Shaping a minibinder against a DUF3606 domain

The surface covered by this binder was formed by a short loop and two helices of a DUF3606 domain-containing protein from Pseudomonadota. The loop presented a histidine, the adjoining helix a proline and an arginine, and the other helix a stretch of alanines, asparagine and threonine.

Target sequence: MTVANNDGLLRGPADPKRIDIHSPAEMRHWVREFSRPAAKLNEAITAVGPLVADVRDYLRKHSLYGRPR

Starting binder, 94 residues: SKWKERVKIVKEMMKAGAVLVKGKKKKSEKRKNKIKKAIKNEDKEKLADEVSEYWLFAAELGEEKLSKGASKEVKKAYKELSNLLTEFLKTMLQ

Structure prediction before any mutation:
């Protein structure tokens, strides 16, 4: 958990291995990090859970069948 | 039907979100209109896109208000919005 300034994620997410889908600041971080729309992150987290590694795998596999938005 | 369930959840999300987006009327109306269009067109993928963006917009404003000592009304709306996102995403899995 970060205790620094909450004007965004100054030091990145509190747990770098998990995505908190209910934190808009973390979602903005991971949208930028993965270069994918929030809808795709939501889809990924719902499908494979909140672990960054699993979400990354999901997003990579699904980019093979569609175009990034 | 599953589509009707999605629409019901999305309408509840916009009700809860309206409490959080007070002060950003033009932006909130633009996003709500995009959602309404996706509903009218029965466009599942577009609905997911616009609901995800609406949630991010409303939740960010909600967290900002919470950090400033928000009312109980704002706290309740933020919690409802978070729960409704979870419900909406369940309908998209099935």
């Amino acid at each position: 958990m970060t205790v620094a300034n909450n004007d965004g994620l100054l030091r990145g997410p509190a747990d770098p291995k998990r995505i908190d889908i209910h934190s808009p600041a973390e979602m903005r971080h991971w949208v930028r990090e993965f270069s994918r729309p929030a809808a795709k992150l939501n889809e990924a987290i719902t499908a494979v859970g909140p672990l960054v590694a699993d979400v990354r795998d999901y997003l990579r596999k699904h980019s093979l069948y569609g175009r990034p938005r | 039907s599953k589509w009707k369930e999605r629409v019901k959840i999305v309408k509840e999300m916009m009700k809860a979100g309206a409490v959080l987006v007070k002060g950003k009327k033009k932006k909130s109306e633009k996003r709500k209109n995009k959602i309404k269009k996706a509903i009218k067109n029965e466009d599942k993928e577009k609905l997911a896109d616009e609901v995800s963006e609406y949630w991010l917009f409303a939740a960010e404003l909600g967290e900002e208000k919470l950090s400033k000592g928000a009312s109980k009304e704002v706290k309740k709306a933020y919690k409802e919005l978070s729960n409704l996102l979870t419900e909406f995403l369940k309908t998209m899995l099935q």

All structures and outcomes described here are a structural model's predictions, plausible but untested by experiment.

The binder met the target with its third and fourth helices. Each candidate carried one or two replacements in the binder and was compared with the parent sequence, the best design up to that point.

The first candidate carried T91L, at a fourth-helix threonine with no lasting target contact. Computationally, it bound more favorably than the parent sequence, and T91L was kept. The leucine made no lasting contact either, so the interface did not explain the gain, although leucine's greater preference for helices may have helped.

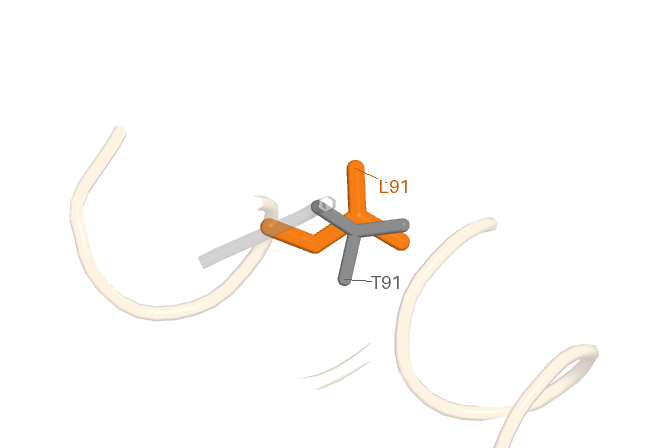
T91L, with no target residue near enough to draw; close-ups show the old side chain in gray, the new one in orange and target residues in blue. These views use one predicted model apiece and draw its polar contacts as dashes; the text goes by what most predictions agree on, which may be fewer bonds.

E5K reversed a charge in the first helix, where the glutamate had no steady contact with the target. Predicted binding got much worse, and the replacement was dropped. The lysine also stayed clear of the target, leaving no direct explanation for the loss.

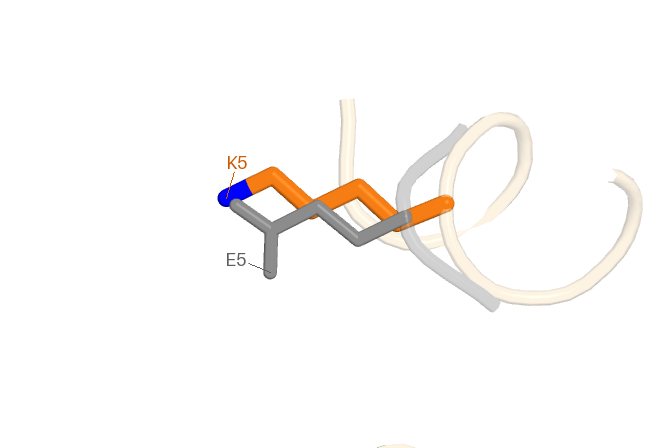
E5K, with no target residue close enough to show.

S52W and E60Q came together in the third helix. S52 had rested against target A38 and A39 and hydrogen-bonded to N42, while E60 had touched target P24 and formed a salt bridge with R28. With both made, the binder was expected to bind far worse, and the model could not place it reliably. Crowding by tryptophan and loss of the charge pair were both plausible causes.

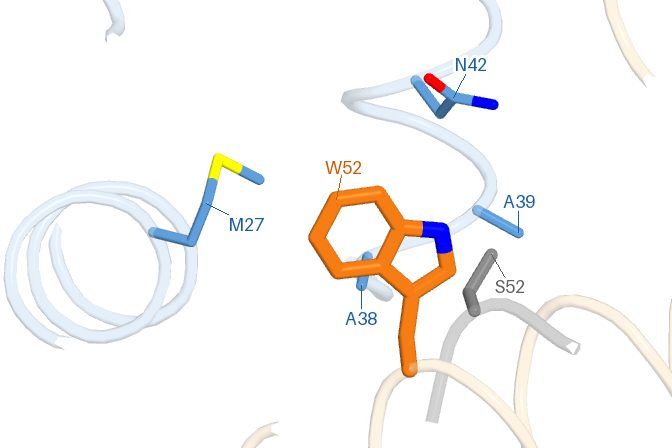
S52W, shown with target M27, A38, A39 and N42.

S52I changed that serine alone, at its contact with target A38, A39 and N42. In the model, this candidate bound far less favorably than the parent sequence, and its position on the target was uncertain. Isoleucine's branched side chain cannot hydrogen-bond and may have been too large for the spot.

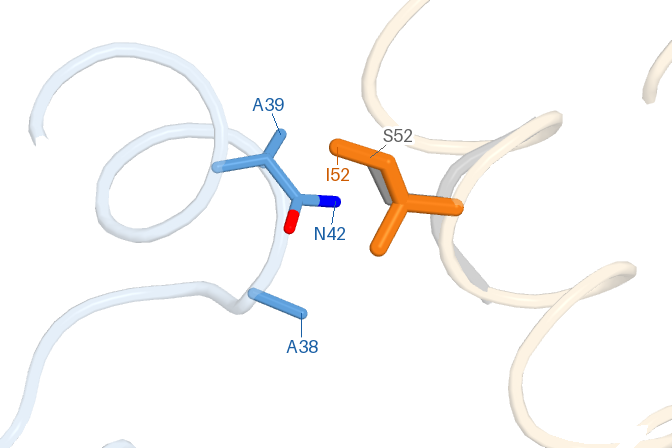
S52I, laid onto the earlier design's pose, with target A38, A39 and N42.

S52G removed the same side chain altogether. Here, predicted binding became much weaker, again without a dependable binding mode. Glycine cannot crowd anything, though it can loosen a helix, so bulk alone could not account for the results at this position. All three replacements lacked the hydroxyl, suggesting that the hydrogen bond to target N42 mattered.

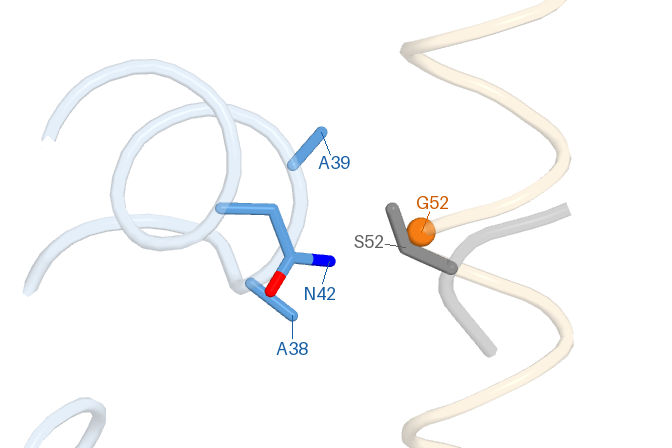
S52G beside target A38, A39 and N42.

The next candidate combined E45I and E63D in the third helix. E45 had no persistent target contact, and E63 lay against target P24. With these replacements, the binder was predicted to bind far worse. I45 remained off the interface, D63 still reached P24, and binder L56 picked up target A38. These contacts did not account for the loss, nor could either replacement be singled out.

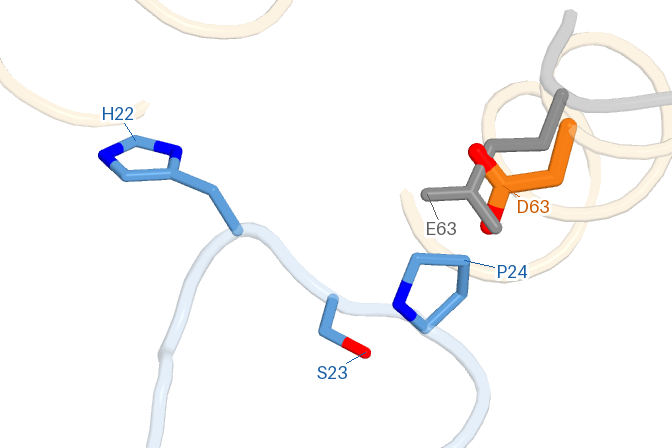
E63D near target H22, S23 and P24.

Y78N and K90R altered two fourth-helix residues that only grazed the target, Y78 at H22 and P24, and K90 at T46. Computationally, the pair bound far less favorably than the parent sequence. Neither new residue held a contact. Binder S82 exchanged its packing against target H22 for a hydrogen bond, and binder L93 lost target A47. The helix may have sat less snugly, through either change or both.

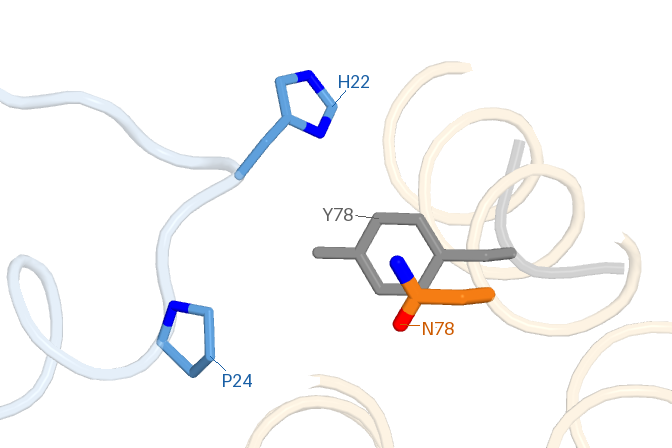
Y78N with target H22 and P24.

W55H replaced a third-helix tryptophan that lay against target H22 and P24. This time predicted binding got better, and W55H joined T91L in the parent sequence. The histidine retained only the H22 contact, but binder L85 now reached target I21. The smaller ring may have let the fourth helix settle closer to the target loop.

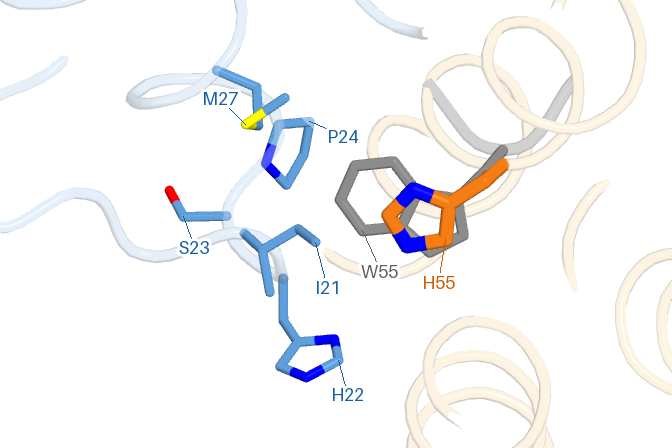
W55H among target I21, H22, S23, P24 and M27.

L85A shortened the leucine that now touched target I21. With that change, the binder was expected to bind far worse, and no convincing placement emerged. A methyl group was probably too short to preserve the hydrophobic contact.

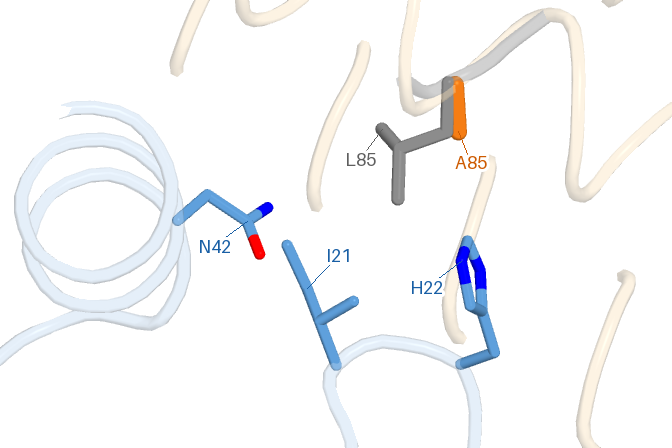
L85A, laid onto the earlier design's pose, with target I21, H22 and N42.

E60I put a hydrocarbon in place of the glutamate that touched target P24 and paired with R28. The modelled binding was far less favorable than the parent's. Isoleucine touched both residues but could form no salt bridge. Elsewhere, binder L56 lost target M27, and binder S82 gained a hydrogen bond to target H22. Both candidates that removed this charge fared badly, suggesting that packing against the arginine was no substitute for pairing with it.

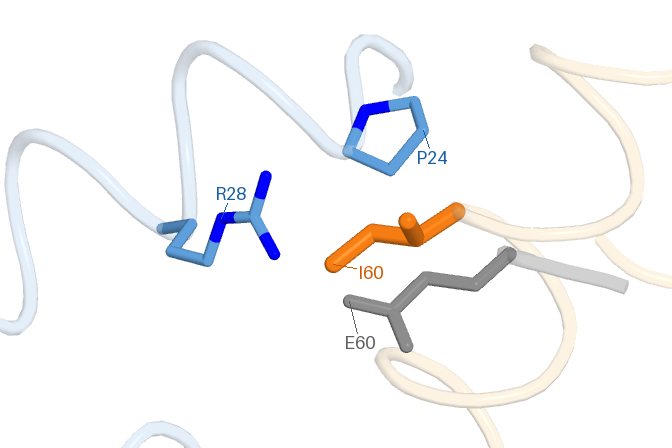
E60I next to target P24 and R28.

L85Y put an aromatic ring where the leucine met target I21. For this candidate, predicted binding got much worse, and the model settled on no trustworthy arrangement. Taken with the alanine result, this suggested a space fitted to a medium-sized aliphatic side chain.

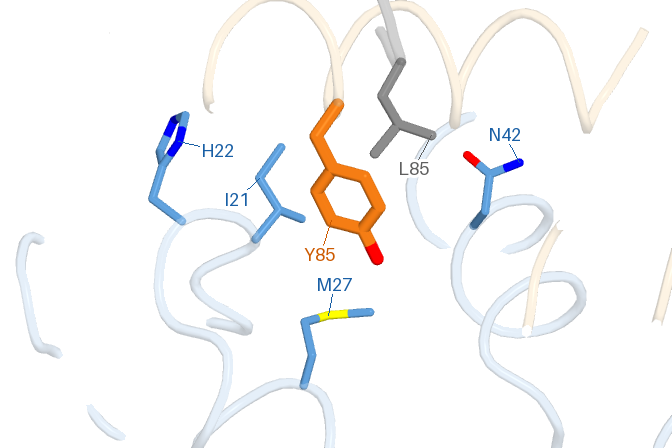
L85Y with target I21, H22, M27 and N42.

E63Q neutralized the glutamate lying against target P24 while preserving its length. With it, the binder was predicted to bind worse. Glutamine kept the P24 contact, so packing did not explain the decline. The charge may have contributed, although the earlier candidate with aspartate, confounded by E45I, could not confirm that.

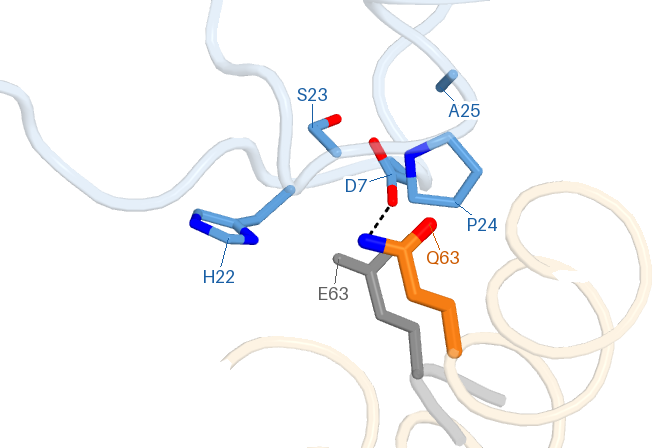
E63Q near target D7, H22, S23, P24 and A25.

A48W and L89N were made together. A48, in the third helix, only brushed target A39, while L89, in the fourth, lay against target N42 and T46. Computationally, this candidate bound more favorably than the parent sequence, and both replacements were carried forward. The tryptophan spread over target A39 and E43, and the asparagine kept both of the leucine's partners. Added buried surface and a polar residue among polar neighbors could each have helped, but neither was tested alone.

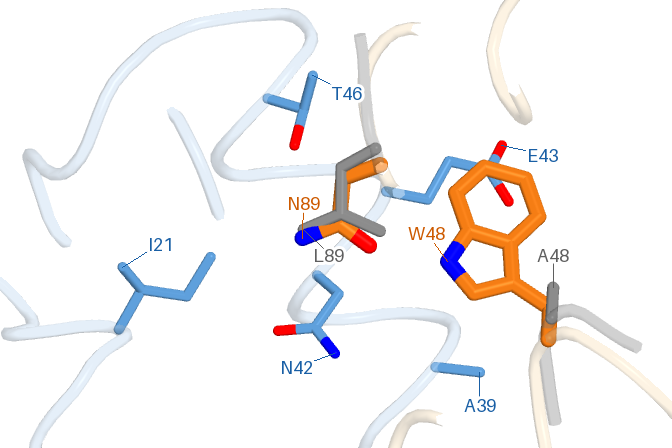
L89N and A48W with target I21, A39, N42, E43 and T46.

A59S added a hydroxyl to a third-helix alanine touching target P24. Predicted binding stayed about where it was, and the parent sequence was retained. Serine made the same contact, so either small side chain apparently fitted against the proline ring.

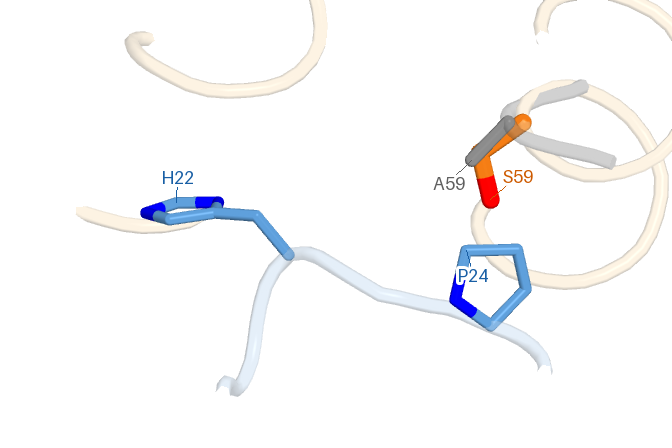
A59S beside target H22 and P24.

N89D and K90Q changed the asparagine against target N42 and T46 and the lysine that skimmed T46. With both in place, the binder was expected to bind far worse and could not be positioned with confidence. The pair made this stretch more negative near target E43, a possible source of repulsion, but their separate effects were unknown.

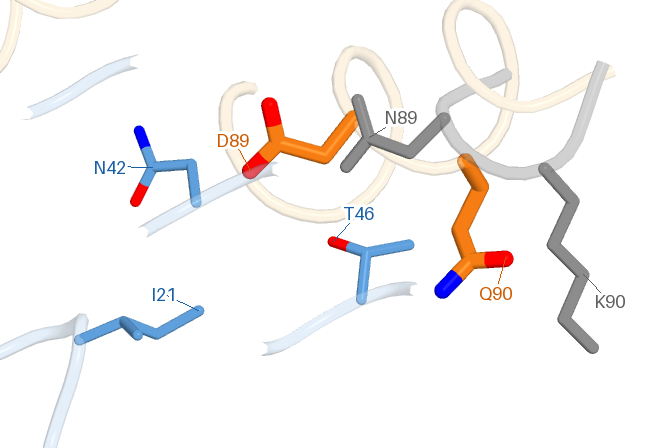
N89D and K90Q with target I21, N42 and T46.

E5K was then tried in the updated parent sequence, where the glutamate still lay away from the interface. In the model, it bound comparably to the parent and was not kept. The lysine again made no lasting contact, so its earlier penalty seemed to depend on the surrounding sequence or on variability in the prediction.

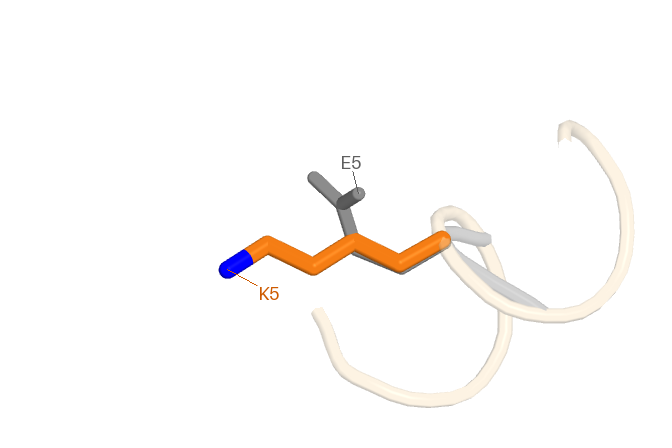
E5K, with no target residue within drawing range.

The best design overall carried A48W, W55H, L89N and T91L. It was predicted to bind far better than the starting binder, with a confidently modelled interface.

Final sequence: SKWKERVKIVKEMMKAGAVLVKGKKKKSEKRKNKIKKAIKNEDKEKLWDEVSEYHLFAAELGEEKLSKGASKEVKKAYKELSNLLTEFNKLMLQ

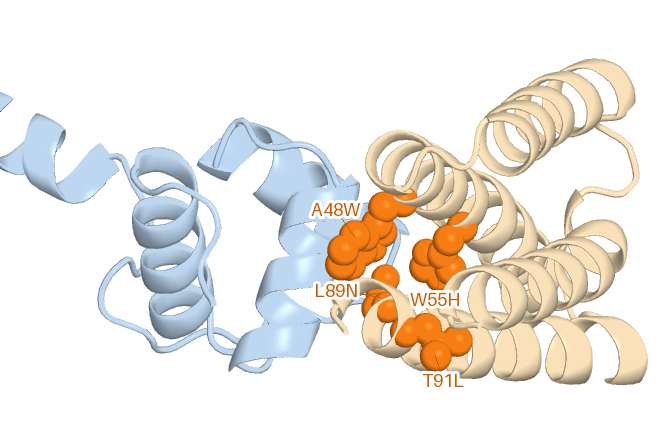
The final complex, with the target in pale blue, the binder in pale orange and side chains that differ from the start as orange spheres.

For this target, the predictions favored a binder with serine at 52 to hydrogen-bond to target N42, glutamate at 60 to pair with target R28, and leucine at 85 against target I21. Around target H22 they preferred histidine to tryptophan at binder position 55, accompanied by binder S82 and Y78, the latter hydrogen-bonding to the H22 backbone in the final model. Target P24 was covered by binder L56, a small residue at 59 and a glutamate at 63. Along the other target helix, they favored binder W48 over A39 and E43 together with binder N89 against N42 and T46, while binder L93 covered T46 and A47. Away from the interface, leucine was preferred to threonine at binder position 91. They argued against losing the hydroxyl at 52, neutralizing 60 or 63, making 85 much smaller or larger and, less certainly, adding negative charge around 89 and 90.